The binder covers a mostly helical surface of a MerR family DNA-binding transcriptional regulator from Bacillaceae, shown here as what may be a single domain. The surface mixes polar and acidic side chains with methionine, phenylalanine and aliphatic ones, and includes a few loop residues.

Target sequence: MRIGEFIQVVHSTKDTVRHYEELGLIVPKRDSSYRSYQQKDVQDFQAIKEMQSLGLTLKEVQTFFEMKRTNGCGSDQLLQGVKLKLEKKRLEIQEQEKELKNKRLQVEGLISSLDRL

Starting nanobody (VHH): EVQLVESGGGLVQAGGSLRLSCAASGRTNLISYMGWFRQAPGKERTFVARINLGDGSTYYADSVKGRFTISRDNAKNTVYLQMNSLKPEDTAIYYCAAPSGLLSWFGDSYWGQGTQVTVSS

Numbering runs sequentially along each chain, with no antibody scheme. Every structure and outcome below comes from computational prediction, and none has been tested experimentally. Each variant is built on, and compared with, the best design so far, called the template. All swaps are in the nanobody.

## Variant 1

G101Y+D108F puts two aromatic rings into CDR3. The starting nanobody cannot be placed reliably on the target, so neither old residue has known partners. The variant ranks about level with it and is not kept. Its placement is just as uncertain, so the added hydrophobic surface seems insufficient to anchor the loop.

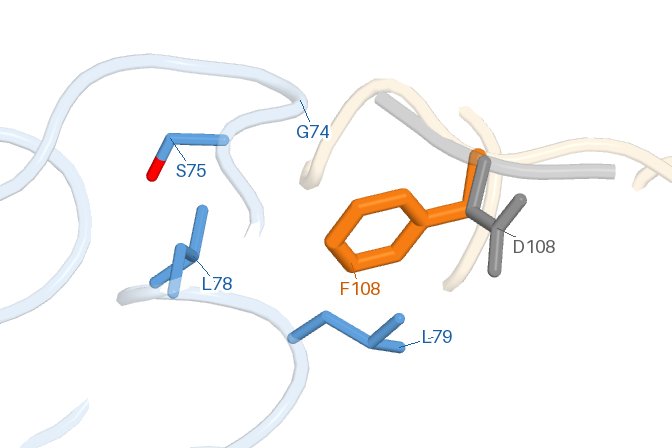
D108F near target residues G74, L78 and L79, with the old side chain in gray, the new one in orange and the target's residues in blue. Here and below, any dashes link polar atoms that lie close in one sampled model; the discussion ignores those that don't recur across predictions.

## Variant 2

L102I+F106T+G107R changes three CDR3 residues, none with an established contact. The result is a poorer predicted binder and still has no dependable orientation. Trading a ring for threonine and a flexible glycine for arginine makes the loop more polar, which might matter, but there are no contacts to confirm it.

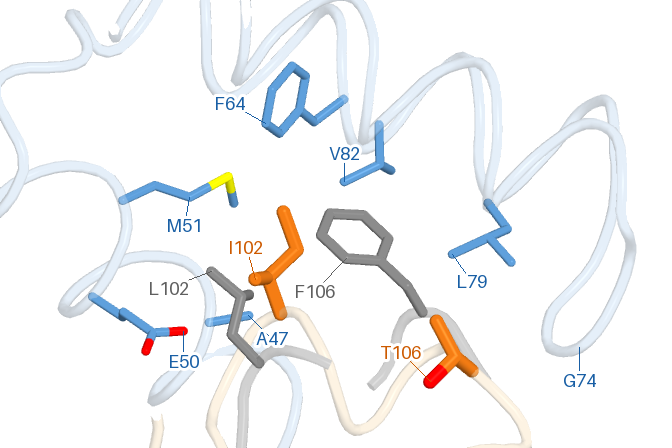
L102I and F106T, with target residues including M51, F64, L79 and V82.

## Variant 3

S104A+F106L+D108L removes a hydroxyl, a ring and a charge from CDR3, at positions whose partners are unknown. Predicted affinity is essentially unchanged, and the start remains the template. These aliphatic replacements appear tolerated together, though they leave the binding mode unresolved.

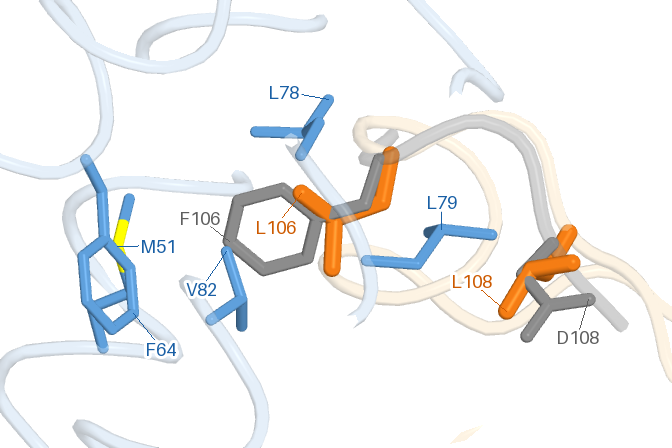
F106L and D108L beside the target's M51, F64, L78, L79 and V82.

## Variant 4

L102I+W105Y+F106Y alters three hydrophobic CDR3 residues, again with no trustworthy contacts to go on. It ranks lower than the template. The pose remains uncertain, so the cost cannot be traced to the earlier branching at 102, the smaller ring at 105 or the hydroxyl at 106.

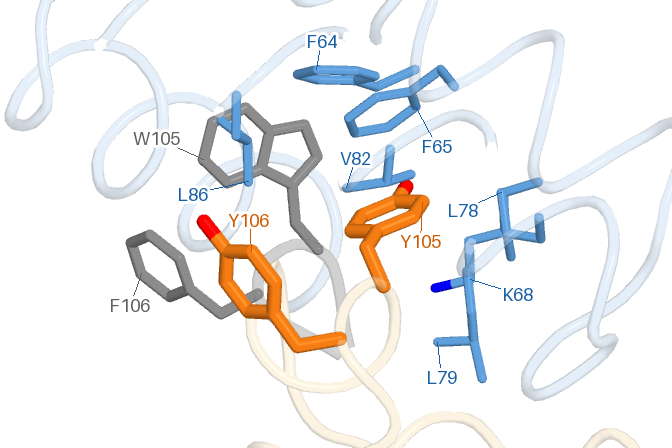
W105Y and F106Y near the target's F64, F65, K68 and L79, with the old binder laid onto the new pose.

## Variant 5

L102V+F106N+D108E shortens one CDR3 side chain, makes another polar and lengthens an acid. What the originals touch is unknown. The combination is expected to reduce affinity. No clear interface emerges, and the loss of nonpolar surface is only a possible explanation.

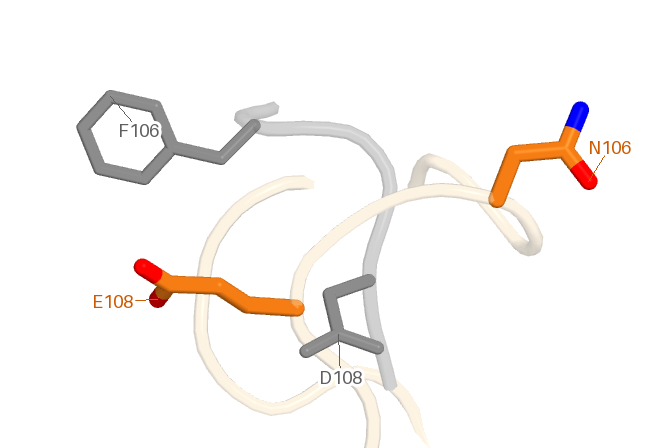
F106N and D108E, with the old binder laid onto the new pose and no target residue close enough to draw.

## Variant 6

L102N+F106R+G107A replaces two hydrophobic CDR3 residues with an amide and a cation, and adds a methyl group at 107. None of the three has assigned partners. This is a poorer predicted binder, with no settled position on the target. The loop may have less to bury, though the structure cannot show that.

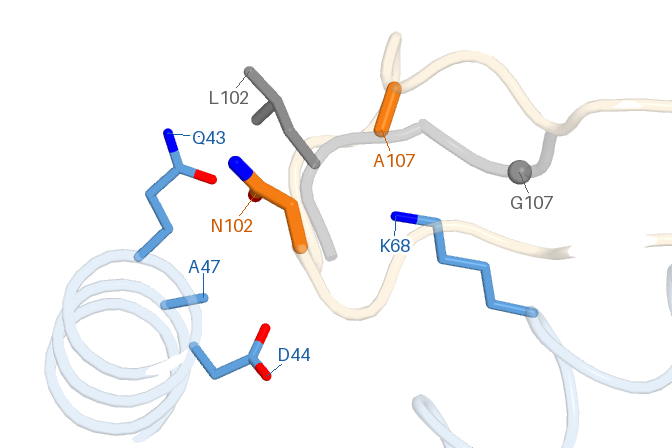
L102N and G107A near the target's Q43, D44, A47 and K68, with the old binder laid onto the new pose.

## Variant 7

In G101A+L102F+F106Q, the CDR3 loop gains a ring at 102, loses one at 106 and takes a methyl group at 101. The old residues' contacts are undefined. The variant ranks lower, leaving the start as the template. Its own contacts are too uncertain to explain the drop.

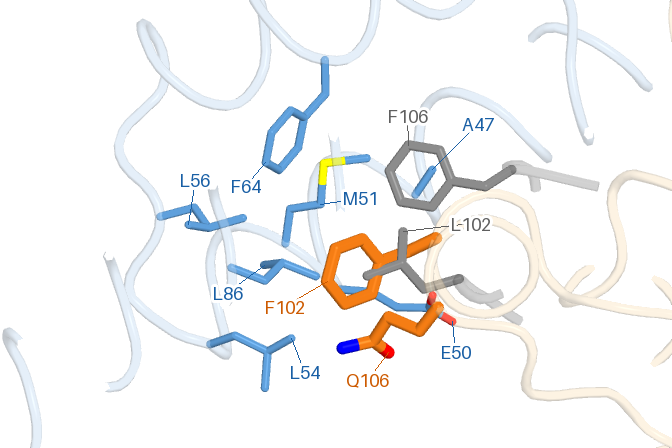
L102F and F106Q with target residues including E50, M51, F64 and L86.

## Variant 8

L30I+G101F+F106I pairs a conservative CDR1 swap with a ring added at 101 and removed at 106, all at positions without known partners. It is expected to enhance affinity and becomes the template.

The nanobody now takes a well-defined pose. F101 lies against the target's Q46 and E50. I106 nestles against the target's L78, L79 and V82, and its backbone forms a hydrogen bond with that of G74. I30 makes no consistent contact. Plausibly the ring covers helix surface that glycine could not, while isoleucine suits the aliphatic patch, but the swaps arrive together and their shares are unknown.

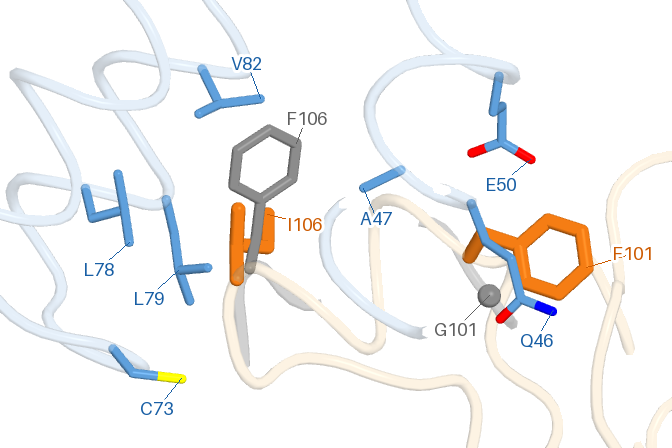
F106I and G101F with target residues including Q46, E50, L78, L79 and V82.

## Variant 9

N52R+P99G+I106L spans CDR2 and CDR3. In the template, N52 grazes the target's Q46, P99 has no lasting contact, and I106 holds the aliphatic patch and the G74 backbone bond. The variant ranks about the same and is set aside.

L106 reproduces the isoleucine's contacts, suggesting that either isomer fits. R52 only brushes the target's V10, H11 and Q46, and G99 stays out of contact. The nanobody's Y33 loses its hydrogen bond to the target's Q46, with no evident net cost.

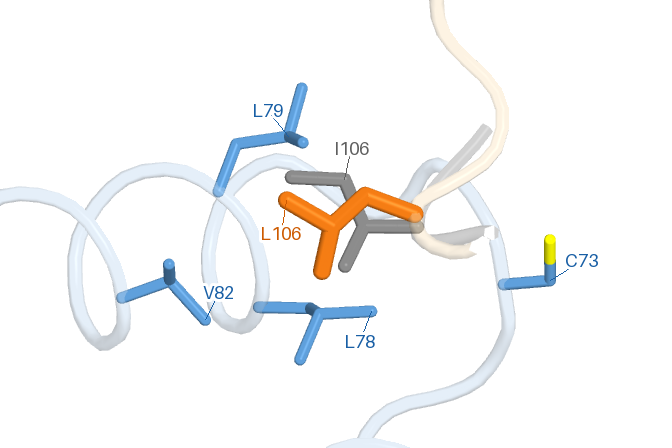
I106L beside the target's C73, L78, L79 and V82.

## Variant 10

F101L+L102T changes two neighbors in CDR3. F101 covers the target's Q46 and E50, while L102 rests on M51 and hydrogen-bonds to E50 through its backbone. The pair is expected to reduce affinity sharply, and the defined pose disappears. Leucine lacks the ring's flat face, and threonine is short and polar for a methionine partner, so either could be responsible.

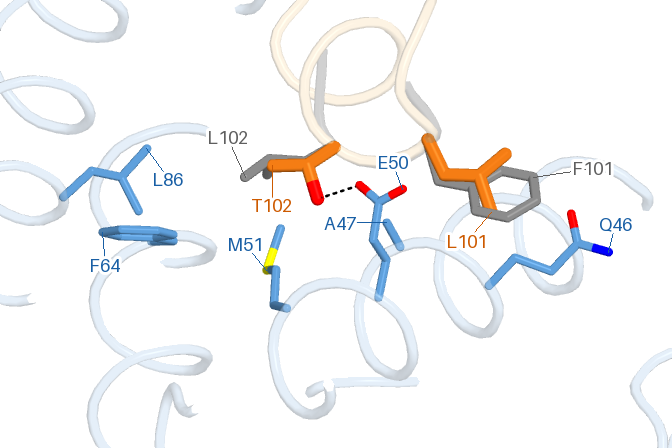
L102T and F101L with target residues including Q46, E50, M51 and F64.

## Variant 11

R50Y+Y59F+F101V involves two CDR2 residues: R50, which lightly touches the target's Q39 and Q43, and Y59, which leans on Q39. It also replaces the ring over Q46 and E50. The variant ranks far lower and can no longer be placed reliably. Valine probably covers less of the helix, but the altered polar groups facing the glutamines could also contribute.

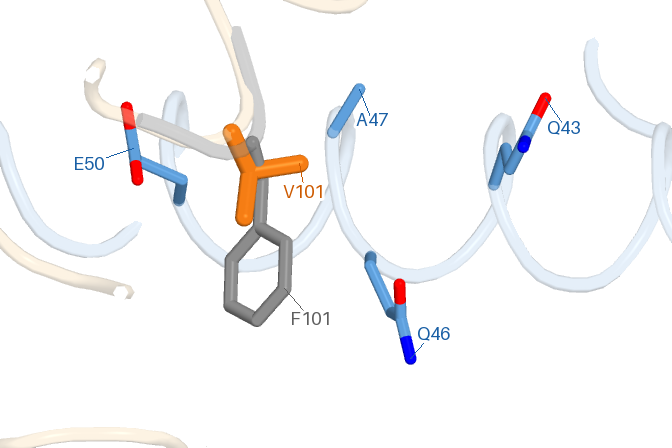
F101V near the target's Q43, Q46, A47 and E50.

## Variant 12

Y33F+L102M removes the CDR1 hydroxyl that bonds to the target's Q46 and replaces the leucine on M51. This is a much poorer predicted binder, with no stable placement. Variant 9 loses the same hydrogen bond without falling, so suspicion leans toward the longer, more flexible methionine, although that swap is not isolated.

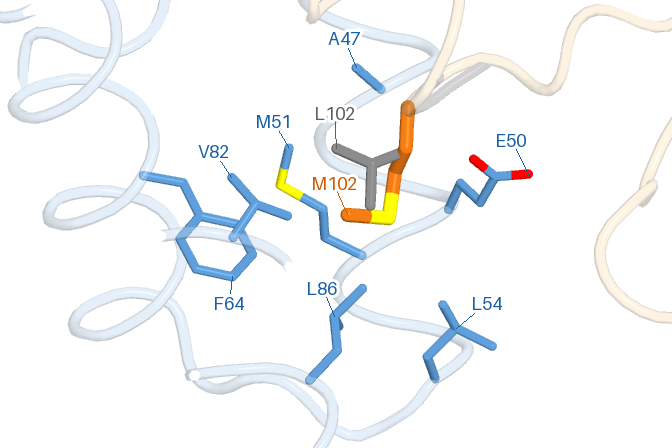
L102M among target residues including E50, M51, F64 and L86.

## Variant 13

R50K+F101D exchanges the arginine at the fringe of the target's Q39 and Q43 for lysine, and the ring over Q46 and E50 for an acid. It ranks lower than the template.

The pose survives. D101 still touches the target's Q46 and makes a backbone hydrogen bond to E50, but its carboxylate sits close to E50's, and repulsion is a likely cost. K50 has no steady partner. Elsewhere, L102 gains contact with the target's E50, while Y59 slips off Q39 and W105 off D44.

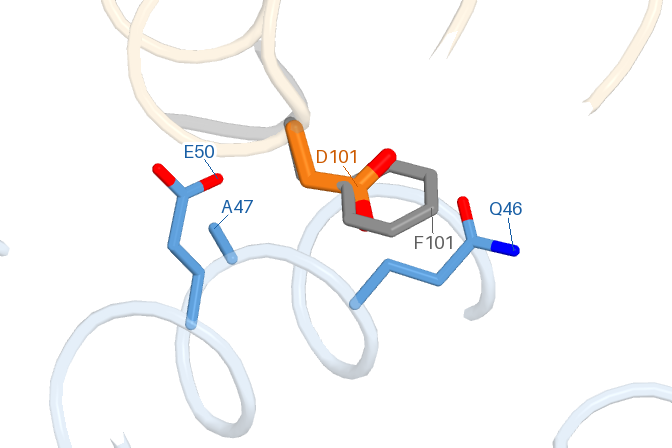
F101D beside the target's Q46, A47 and E50.

## Variant 14

S32Y+F101N+L102K enlarges a CDR1 serine that just reaches the target's E50, and replaces both CDR3 residues covering Q46, E50 and M51. A large reduction in affinity is expected, and the binding mode is lost. Lysine might seem a partner for E50, but the leucine it replaces rests on M51, where a charge would probably be costly to bury. The other swaps may add to the damage.

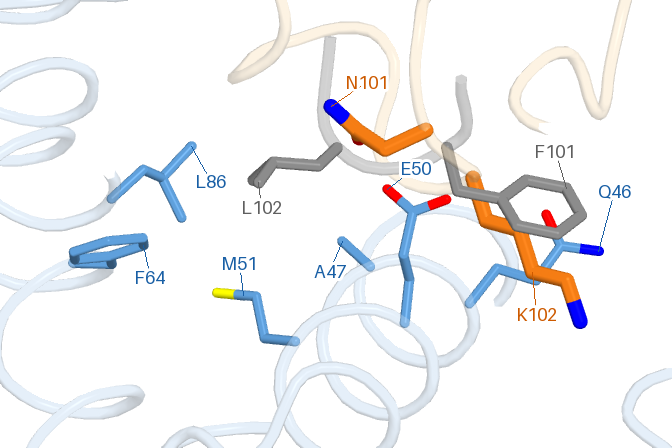
L102K and F101N near the target's Q46, E50, M51 and F64, with the variant laid onto the earlier design's pose.

## Variant 15

N29F+Y33L+D108L changes two CDR1 residues and one in CDR3. N29 has no regular contact, Y33 hydrogen-bonds to the target's Q46, and D108 lies against L79. The variant is a better predicted binder and takes over as the template.

L108 keeps the contact with L79, now leucine against leucine, which plausibly suits that surface better than a carboxylate does. Neither F29 nor L33 consistently touches the target, while the nanobody's S32 gains a hydrogen bond to the target's E50. D108L cannot take sole credit, and it brings no gain as part of variant 3.

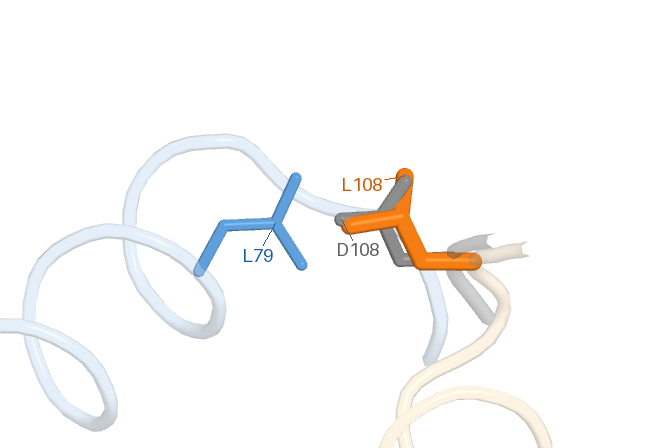
D108L next to the target's L79.

## Variant 16

R50S+S100K+L102K affects three hydrogen-bonding residues. In the current template, R50 bonds to the target's Q39 and S100 to E50, while L102 keeps its backbone bond to E50 and its contact with M51. The variant ranks far lower, and its orientation becomes uncertain. Serine is probably too short to reach Q39, and lysines near an acidic residue apparently cannot replace a close-fitting hydroxyl and a hydrophobic contact.

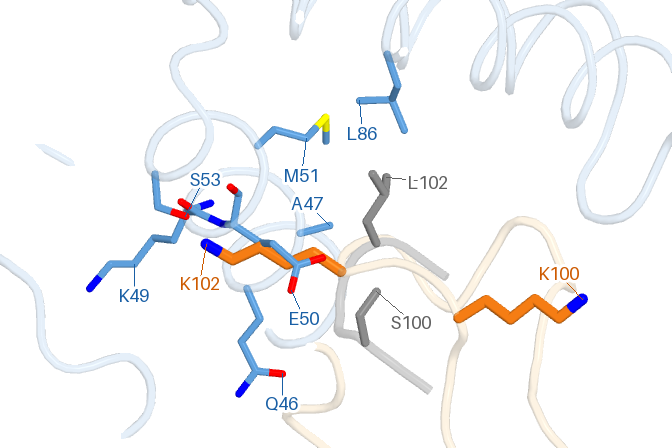
L102K and S100K near the target's Q46, K49, E50 and M51, with the variant laid onto the earlier design's pose.

## Variant 17

F101Y+L102P+G107N modifies the CDR3 pair on the target's Q46, E50 and M51, along with a glycine that skims C73 and G74. It is a far poorer predicted binder, without a reliable pose. Proline has no backbone NH to donate to E50 and restricts the loop's shape, making it a likely culprit. The effects of the tyrosine and asparagine cannot be separated from it.

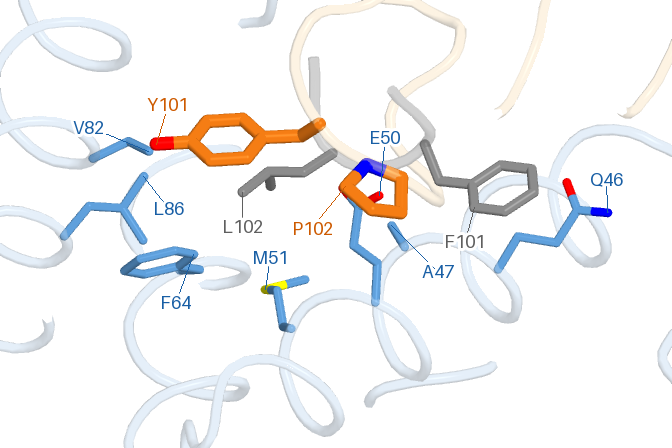
F101Y and L102P with target residues including Q46, E50, M51 and F64.

## Variant 18

P99A+I106L makes two modest CDR3 changes. P99 has no persistent target contact. In this template, I106 touches the target's L78 and V82 and keeps the backbone bond with G74. The pair is expected to enhance affinity and is kept.

L106 preserves those contacts and also reaches L79. A99 stays off the target, but F101 gains a backbone hydrogen bond to the target's E50 and L102 now presses against E50 too, while S32 loses its bond there. Alanine may let the loop settle differently. I106L is also in variant 9, which is neutral, so any benefit from it may depend on the accompanying residues.

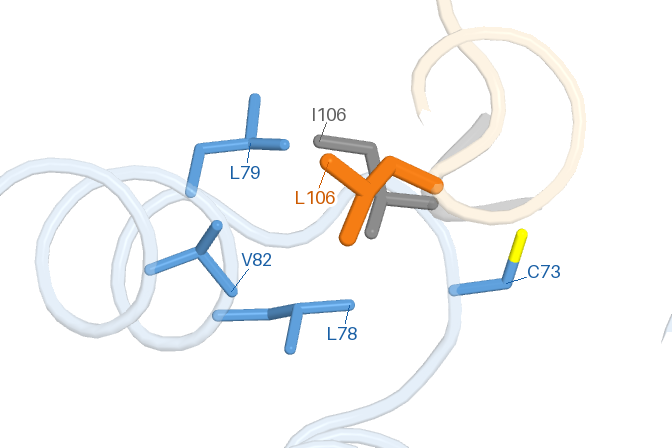
I106L against the target's C73, L78, L79 and V82.

## The final design

Variant 18 is the best design overall and ranks far higher than the start, with a confidently predicted interface. It carries N29F+L30I+Y33L+P99A+G101F+F106L+D108L.

Final sequence: EVQLVESGGGLVQAGGSLRLSCAASGRTFIISLMGWFRQAPGKERTFVARINLGDGSTYYADSVKGRFTISRDNAKNTVYLQMNSLKPEDTAIYYCAAASFLLSWLGLSYWGQGTQVTVSS

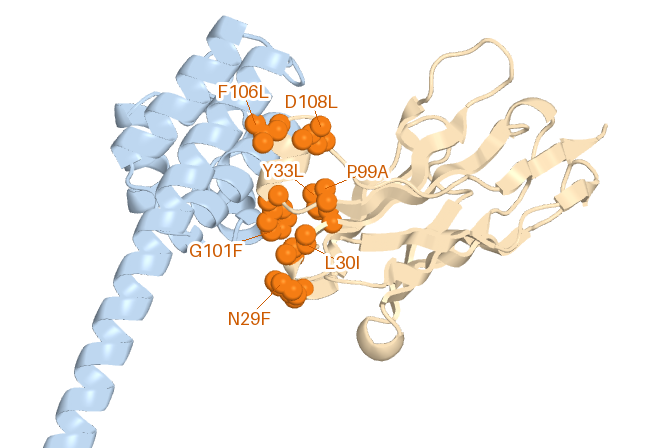
The whole final complex, with the target in pale blue, the binder in pale orange and the side chains that differ from the start as orange spheres.

## What this target wants

The predictions favor an interface carried by a largely hydrophobic CDR3. Around the target's E50, they favor a small hydroxyl at nanobody position 100, phenylalanine at 101 covering Q46 and E50, and leucine at 102 against M51, with the backbone of 101 and 102 free to hydrogen-bond to E50. Every variant that replaces L102 ranks lower, though always with other swaps present.

The nanobody's W105 spans the target's D44, A47, M51, F64, F65 and K68, hydrogen-bonding to D44 and, through its backbone, to K68. That argues for keeping a large ring with a hydrogen-bond donor. The target's L78, L79 and V82 favor leucine or isoleucine at 106, whose backbone bonds with G74, and L79 appears to suit leucine at 108. CDR2 supplies a polar edge, with R50 bonding to the target's Q39, Y59 resting on it and D55 bonding to H11.

The predictions weigh against an acid at 101 beside the target's E50, charge or proline at 102, polar side chains at 106, and giving up R50. Each of these lessons is inferred from combined swaps.